The target is precorrin-2 dehydrogenase from Peptostreptococcus.

Target sequence: MFFPVMVDLSAMEVLVVGGGRIACRKVKKLLEFGGRVKVIAPEFCKELYSLAQSMDEGKSLTMISRAFEVTDLEGQDLVYLATDDKDLNGRIGDLCRSKRILVNRLDDHRASSFINMATTNKEYRDQEVLLAVSCFGENPSLTKDLCKKLDEEFLEDE

Starting binder sequence: EEVIKIDEQLYVILEREEGPYKVYLARFRLVDPDNPSEKLPSVTFILSPNLTLEEAREEARKRGRIFLEVYRARQ

Modelled complex:
Amino acid sequence: MFFPVMVDLSAMEVLVVGGGRIACRKVKKLLEFGGRVKVIAPEFCKELYSLAQSMDEGKSLTMISRAFEVTDLEGQDLVYLATDDKDLNGRIGDLCRSKRILVNRLDDHRASSFINMATTNKEYRDQEVLLAVSCFGENPSLTKDLCKKLDEEFLEDE
Amino acid sequence: EEVIKIDEQLYVILEREEGPYKVYLARFRLVDPDNPSEKLPSVTFILSPNLTLEEAREEARKRGRIFLEVYRARQ
């Protein structure tokens, strides 16, 4: 059963396996929250190149232009599997679980040891507020709709 | 290290990393020809291990052209 937590990424090492647009969206979000991110893939989409060009100083992104190797898991706190090869994602996921590394298989939430929730940020009474919703990975379209509704109905005072 | 000129606006610095494996790093440096001292975006890629020097040059050029294309599209 998934348990909701807030994780401080500022001191964490995060590995993303995959170089496509799904990987890019995860890399962008992780960097926004202060993660130190390595992304590994033989090739990278243009959106990832664009992300690398627009990064603020102090953000950490390492692009590794090759296929995944088992030793890439050393020192990683979180792993996101974002390749289009489900068999590869499964094999890496099993390896992560055997090493007790937290893994998110973006193609299979039921094989993941953690998932992200849909979130939106608001400002309310001069306080930054994070609102989150999850269907426990079961219904992405409903989760997106609920998050949008939550965002729209929780109006800023200013 | 080796400097590869992709274009008047982009140079790639190719460097062999010290270590037990033959690994090349490709660092991309953008240049404004009208203001060459201006600091512009740069990024470093770790290339596939065990490439020959010529293979590393080709990968660096390929990725440099993509990097430059993306930069120009954002301008």

All structures and binding outcomes here are a model's predictions, not measurements.

## Step 1: F67->H

With F67->H, the binder is predicted to bind more weakly. F67, on the binder's helix, lies against target Y49 and Q53 and has a backbone hydrogen bond with Q53. The model cannot place the histidine variant reliably, so I can only infer that a smaller, more polar ring is a poorer partner for the tyrosine. The starting design stays.

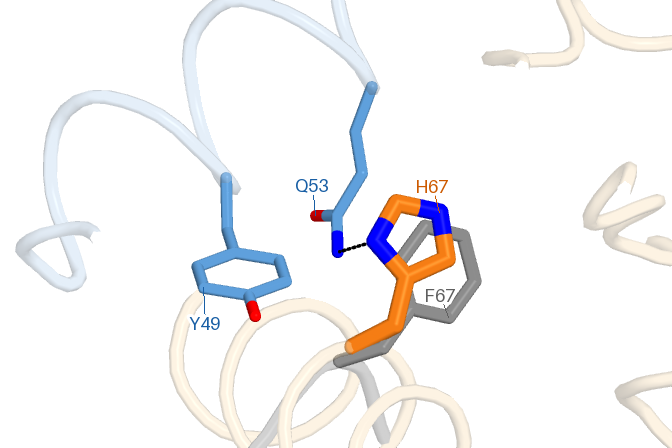
F67->H beside target Y49 and Q53, with the old side chain in gray, the new one in orange and target residues in blue. In every panel, a dashed line is a polar contact in that particular model; the text follows the consensus of the predictions, so the two can differ.

## Step 2: F45->L + E69->I

The pair F45->L + E69->I is expected to reduce affinity. Binder F45 reaches from the fourth strand into a hydrophobic patch of target F44, Y49 and M63, while E69 on the helix forms a salt bridge with target K46. The variant has no dependable docked structure. Either reshaping the hydrophobic contact or removing the charge could be responsible, and neither substitution is kept.

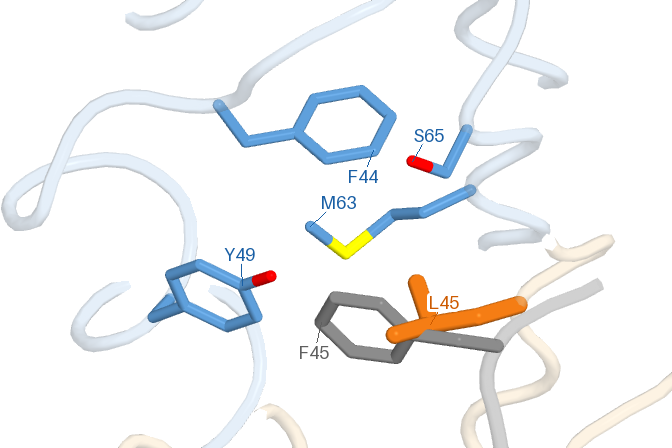
F45->L with target F44, Y49, M63 and S65.

## Step 3: P49->Q + R74->H

Predicted binding is essentially unchanged by P49->Q + R74->H. The binder's loop proline rests on target R66, whereas glutamine only grazes target R66 and E69. On the helix, R74 packs and hydrogen bonds with target S50, which histidine hardly reaches. Both original contacts appear dispensable, unless the two effects cancel. The starting design remains the best design so far.

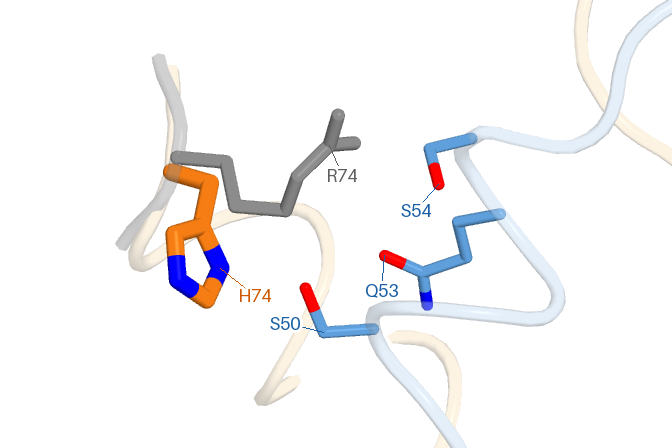
R74->H with target S50, Q53 and S54.

## Step 4: T44->Y

T44->Y makes the design less likely to bind, by the model, and is dropped. Binder T44 sits on the fourth strand and only brushes target M63. That marginal contact does not explain the loss, and the tyrosine variant gives no trustworthy pose to inspect.

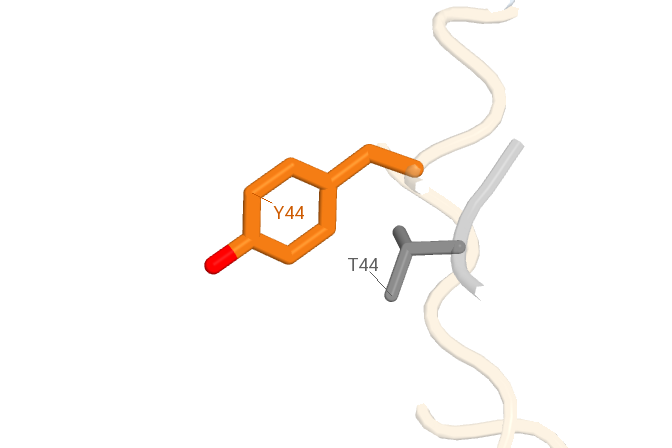
T44->Y, with no target residue close enough to be drawn.

## Step 5: F45->Y + V70->T

The design carrying F45->Y + V70->T is predicted to bind more weakly and is set aside. Each substitution puts a hydroxyl on a nonpolar side chain: binder F45 contacts target F44, Y49 and M63, and binder V70 contacts target K46, Y49 and S50. Burying a hydroxyl without a partner is costly, which may be the trouble, but the new pose is uncertain and I cannot separate the two.

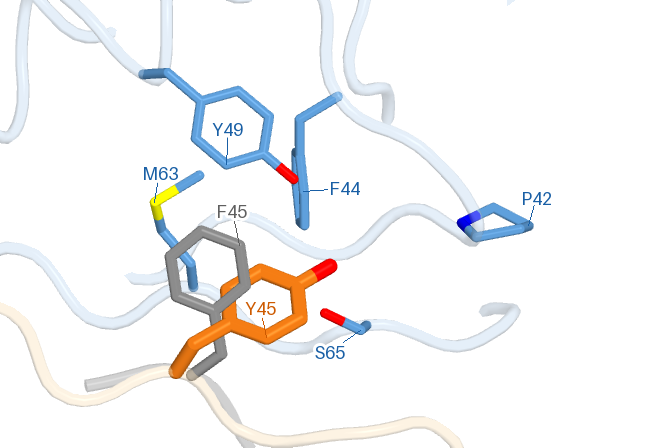
F45->Y laid onto the earlier design's pose, with target P42, F44, Y49, M63 and S65.

## Step 6: F45->I

F45->I is expected to enhance affinity. Isoleucine keeps the packing against target Y49 and M63 but gives up target F44. Elsewhere, binder R63 gains a hydrogen bond to target S65, while binder S48 loses one to that residue's backbone. Beta-branched side chains suit strands, so isoleucine may support the strand while still reaching the patch. This becomes the best design so far.

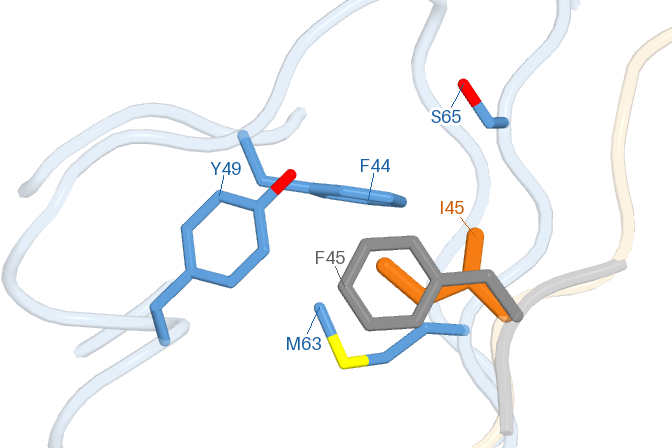
F45->I with target F44, Y49, M63 and S65.

## Step 7: I45->K

With I45->K, the design is far less likely to bind, by the model. Binder I45 sits against target Y49 and M63, and with lysine there the model finds no convincing arrangement of the complex. The likely reason is the cost of pushing a charge into a hydrophobic patch. I45 stays.

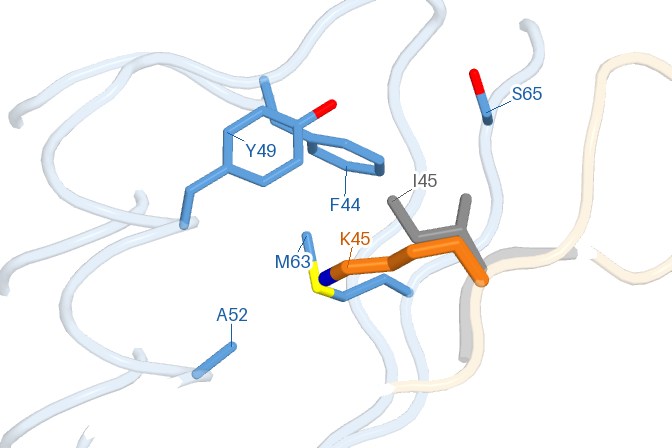
I45->K laid onto the earlier design's pose, with target F44, Y49, A52, M63 and S65.

## Step 8: S48->D

The S48->D variant is predicted to bind more tightly. In the loop after the binder's fourth strand, serine meets target S65 through a backbone hydrogen bond, while aspartate lies against target R66. An acid beside arginine is plausibly favorable, although no salt bridge is seen. Binder I45 also picks up target F44, and a hydrogen bond to target S65 is gained at binder I46 and lost at R63. D48 is carried forward.

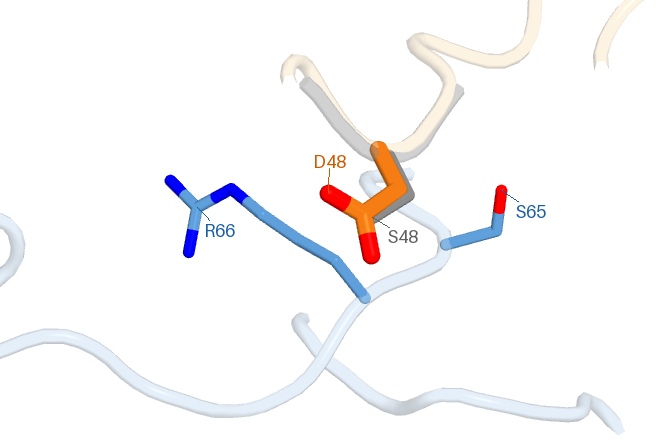
S48->D with target S65 and R66.

## Step 9: I46->F

I46->F is expected to reduce affinity. Binder I46 pairs its backbone with target M63 and S65, strand to strand, and rests its side chain on target I64. Phenylalanine retains that pairing and packing and adds target T62. The extra hydrogen bond from position 46 to target S65 goes, while binder R63 regains its own. These contacts offer no clear explanation, though the strand may prefer a beta-branched residue. I46 is retained.

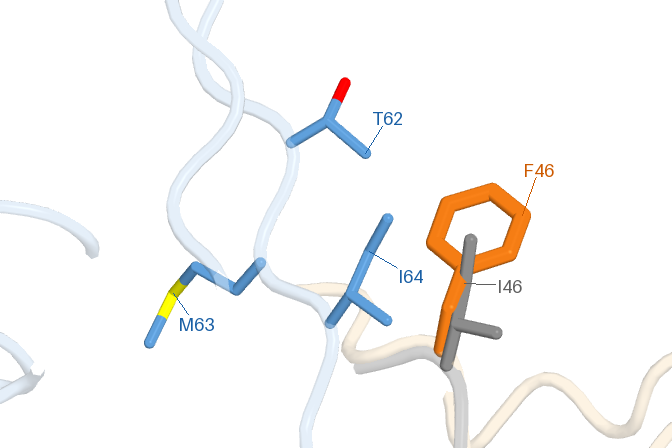
I46->F with target T62, M63 and I64.

## Step 10: V43->L + E59->Q

Together, V43->L + E59->Q make the design more likely to bind, by the model. On the binder's strand, valine reaches only target A52, while the longer leucine also reaches Y49 and M63. On the helix, E59 has no stable contact, and glutamine just skims target S65. Binder R63 recovers its bond to S65, as I45 loses target F44 and I46 loses its extra bond to S65.

Fuller coverage of the hydrophobic patch is an attractive explanation, but so is removing an acid that starts out near target E43. Both substitutions are kept.

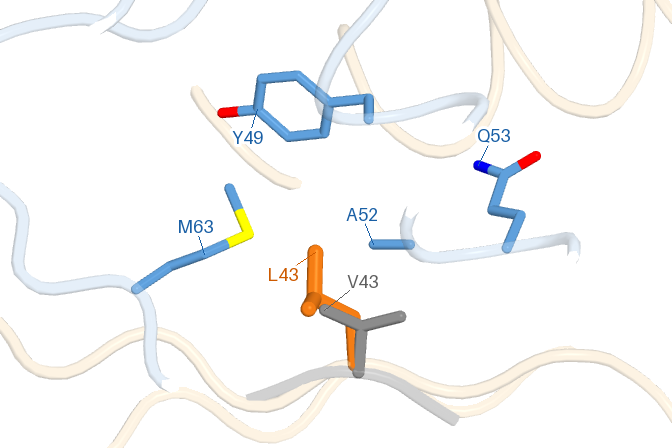
V43->L with target Y49, A52, Q53 and M63.

## Step 11: R63->Q + Y71->R

Weaker binding is predicted for R63->Q + Y71->R, both on the binder's helix. R63 forms a salt bridge with target E43 and hydrogen bonds to target S65 and the P42 backbone. Glutamine keeps S65 and engages target Y49, but loses the other two. Arginine at 71 scarcely meets target Q53, where tyrosine has a backbone hydrogen bond, and binder R74 stops packing against target S50. I suspect the lost salt bridge, but the step does not isolate it. Neither is kept.

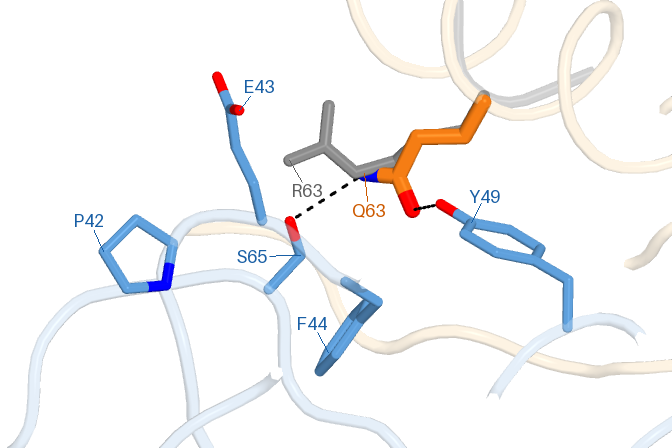
R63->Q with target P42, E43, F44, Y49 and S65.

## Step 12: I45->V

I45->V leaves the design less likely to bind, by the model. Valine, one carbon smaller, still touches target M63 but no longer reaches target Y49. Beta-branching alone therefore seems insufficient, and the side chain probably needs enough length to span the patch. The binder keeps I45.

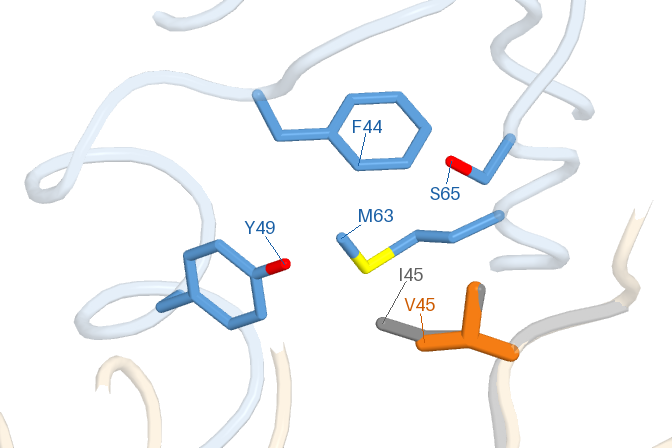
I45->V with target F44, Y49, M63 and S65.

## Step 13: F67->H

F67->H, now made on the best design so far, is expected to reduce affinity sharply. Histidine preserves the contacts with target Y49 and Q53 and even adds a hydrogen bond to Q53. However, binder L43 comes away from target A52 and M63. My reading is that phenylalanine holds together a hydrophobic cluster shared by helix, strand and target, and a polar bond is poor compensation. F67 stays.

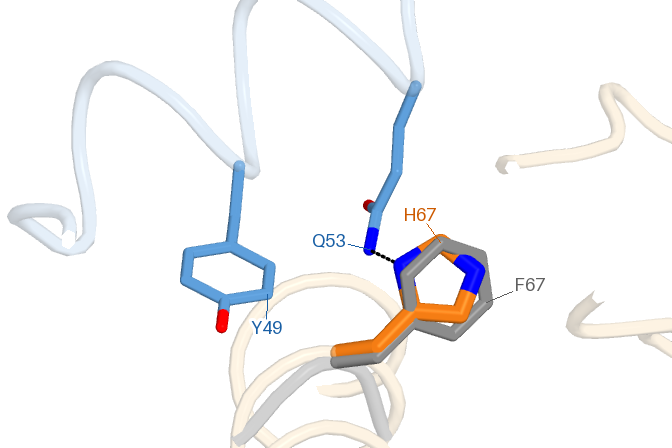
F67->H with target Y49 and Q53.

## Step 14: L47->K

With L47->K, the binder is predicted to bind much more weakly, and the substitution is discarded. Both side chains at this strand position make only glancing contact with target S65, so the contacts do not account for the drop. A positive charge might be unwelcome near target R66 or within the binder itself, but that is conjecture.

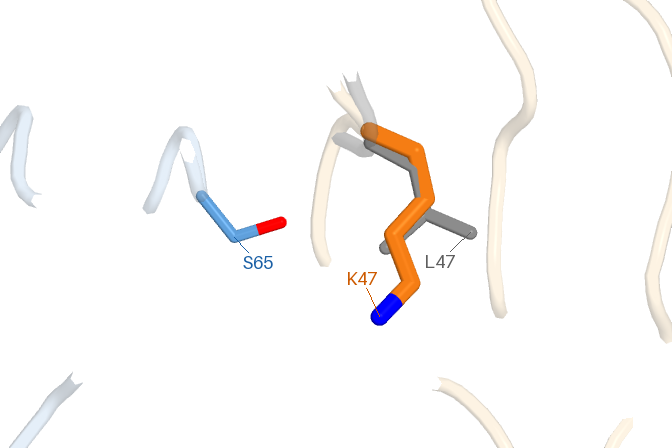
L47->K with target S65.

## Step 15: I66->F

By the model, I66->F makes binding less likely. Isoleucine on the binder's helix leans on target Y49, and phenylalanine touches both Y49 and target K46. No lost contact explains the result, though the rigid ring may fit the space less comfortably. As at position 46, touching more of the target is no guarantee of a better prediction. I66 remains.

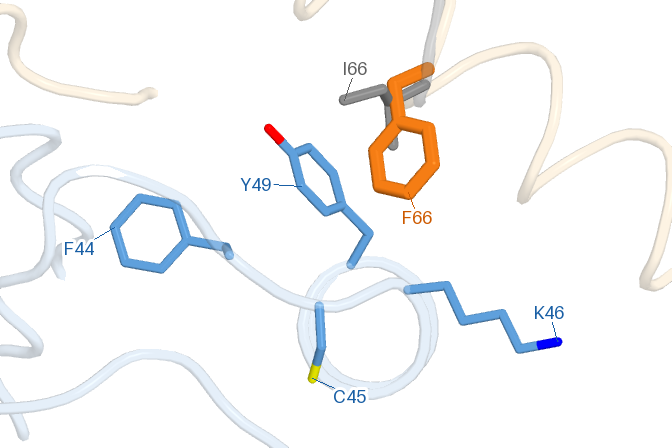
I66->F with target F44, C45, K46 and Y49.

## Step 16: L47->Q + Y71->W

The combination L47->Q + Y71->W is expected to enhance affinity. Glutamine on the strand, like leucine, hardly meets target S65. On the helix, tryptophan packs against target Q53, replacing tyrosine's backbone hydrogen bond. Binder I45 regains target F44, and I46 regains its extra bond to target S65.

The broad indole may cover Q53 better, but the gain could come from either substitution. Acceptance of glutamine also suggests that lysine's problem at 47 is more than polarity. Both join the best design so far.

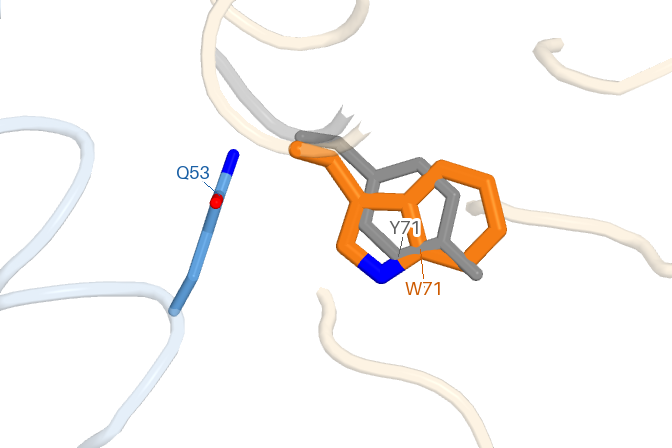
Y71->W with target Q53.

## Step 17: K39->H + L43->Y

The K39->H + L43->Y variant is predicted to bind more weakly and is not kept. Binder K39, in a loop, forms a salt bridge with target E57, while histidine finds no lasting partner. Tyrosine at 43 keeps target A52 and M63 but trades Y49 for packing on target L61 and a hydrogen bond to its backbone. Binder R74 also loses its packing with target S50. Either the missing charge pair or the shift off Y49 could matter.

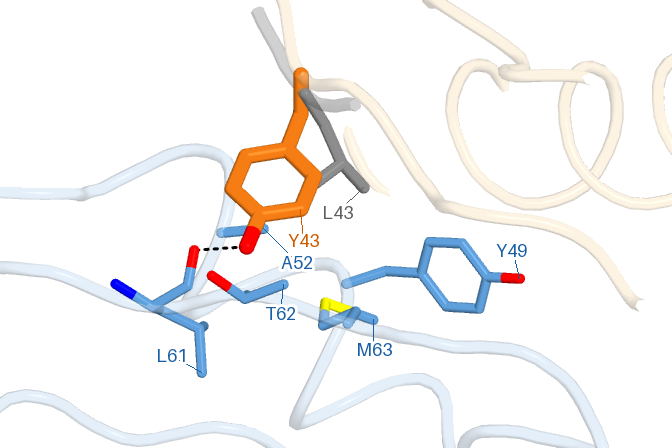
L43->Y with target Y49, A52, L61, T62 and M63.

## Step 18: P41->N + F67->H

P41->N + F67->H is expected to reduce affinity. Asparagine in the binder's loop preserves proline's contact with target Q53 and adds a hydrogen bond to its backbone. Histidine again keeps target Y49 and adds a bond to Q53. Yet binder L43 loses target A52 and M63, and the salt bridge from binder K39 to target E57 breaks. The resemblance to step 13 points toward histidine, leaving asparagine's own effect unknown. Both are dropped.

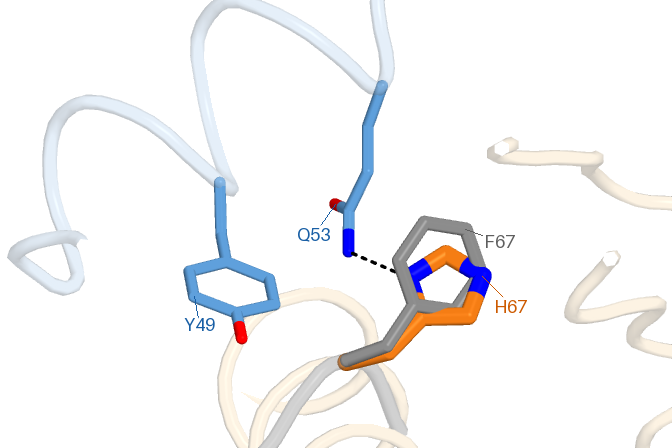
F67->H beside target Y49 and Q53.

## Step 19: L43->S + V70->Y

With L43->S + V70->Y, the design is much less likely to bind, by the model. Binder L43 covers target Y49, A52 and M63, and binder V70 fits against target K46, Y49 and S50. The variant cannot be docked with confidence. Serine probably leaves the hydrophobic patch underfilled and tyrosine may crowd the target's helix, but their effects cannot be told apart. Neither is kept.

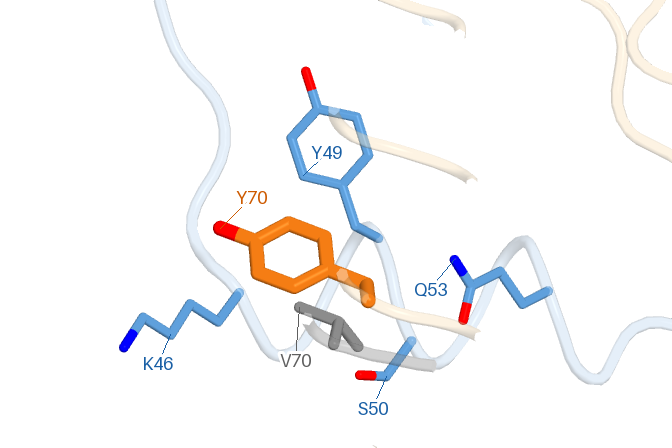
V70->Y with target K46, Y49, S50 and Q53.

## The final design

The overall best comes from step 16 and carries V43->L + F45->I + L47->Q + S48->D + E59->Q + Y71->W. It is predicted to bind far more tightly than the starting design, and its interface is modelled with confidence.

Final binder sequence: EEVIKIDEQLYVILEREEGPYKVYLARFRLVDPDNPSEKLPSLTIIQDPNLTLEEAREQARKRGRIFLEVWRARQ

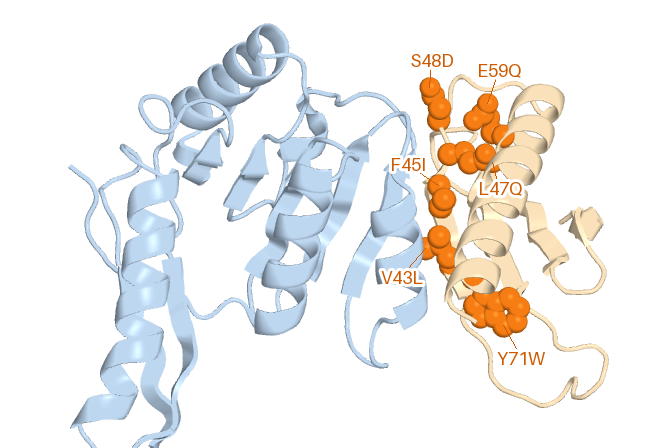
The final complex, with the target in pale blue, the binder in pale orange and side chains that differ from the start as orange spheres.

## What this target wants from a binder

The predictions favor a binder that pairs a strand with the backbone of target M63 and S65 and surrounds target Y49 with well-fitted hydrophobic side chains. On the binder's strand, that means leucine at 43 and isoleucine at 45 to cover target Y49 and M63, with isoleucine at 46 against target I64. On its helix, I66, F67 and V70 complete the cluster. Tryptophan at 71, against target Q53, is also favored, although like L43 it arrives with a second substitution.

Around that core, the favored designs offer complementary charges: binder D48 beside target R66, binder K62 and R63 with target E43, binder E69 with target K46, and binder K39 with target E57. Of these, only D48 is tested alone.

The predictions argue against lysine at binder positions 45 or 47, histidine at 67, shortening I45 to valine, and the aromatic replacements tried at 44, 46 and 66. Extra hydrogen bonds do not rescue the variants that lose packing in the cluster, so the model favors getting the size and shape of the hydrophobic side chains to fit first.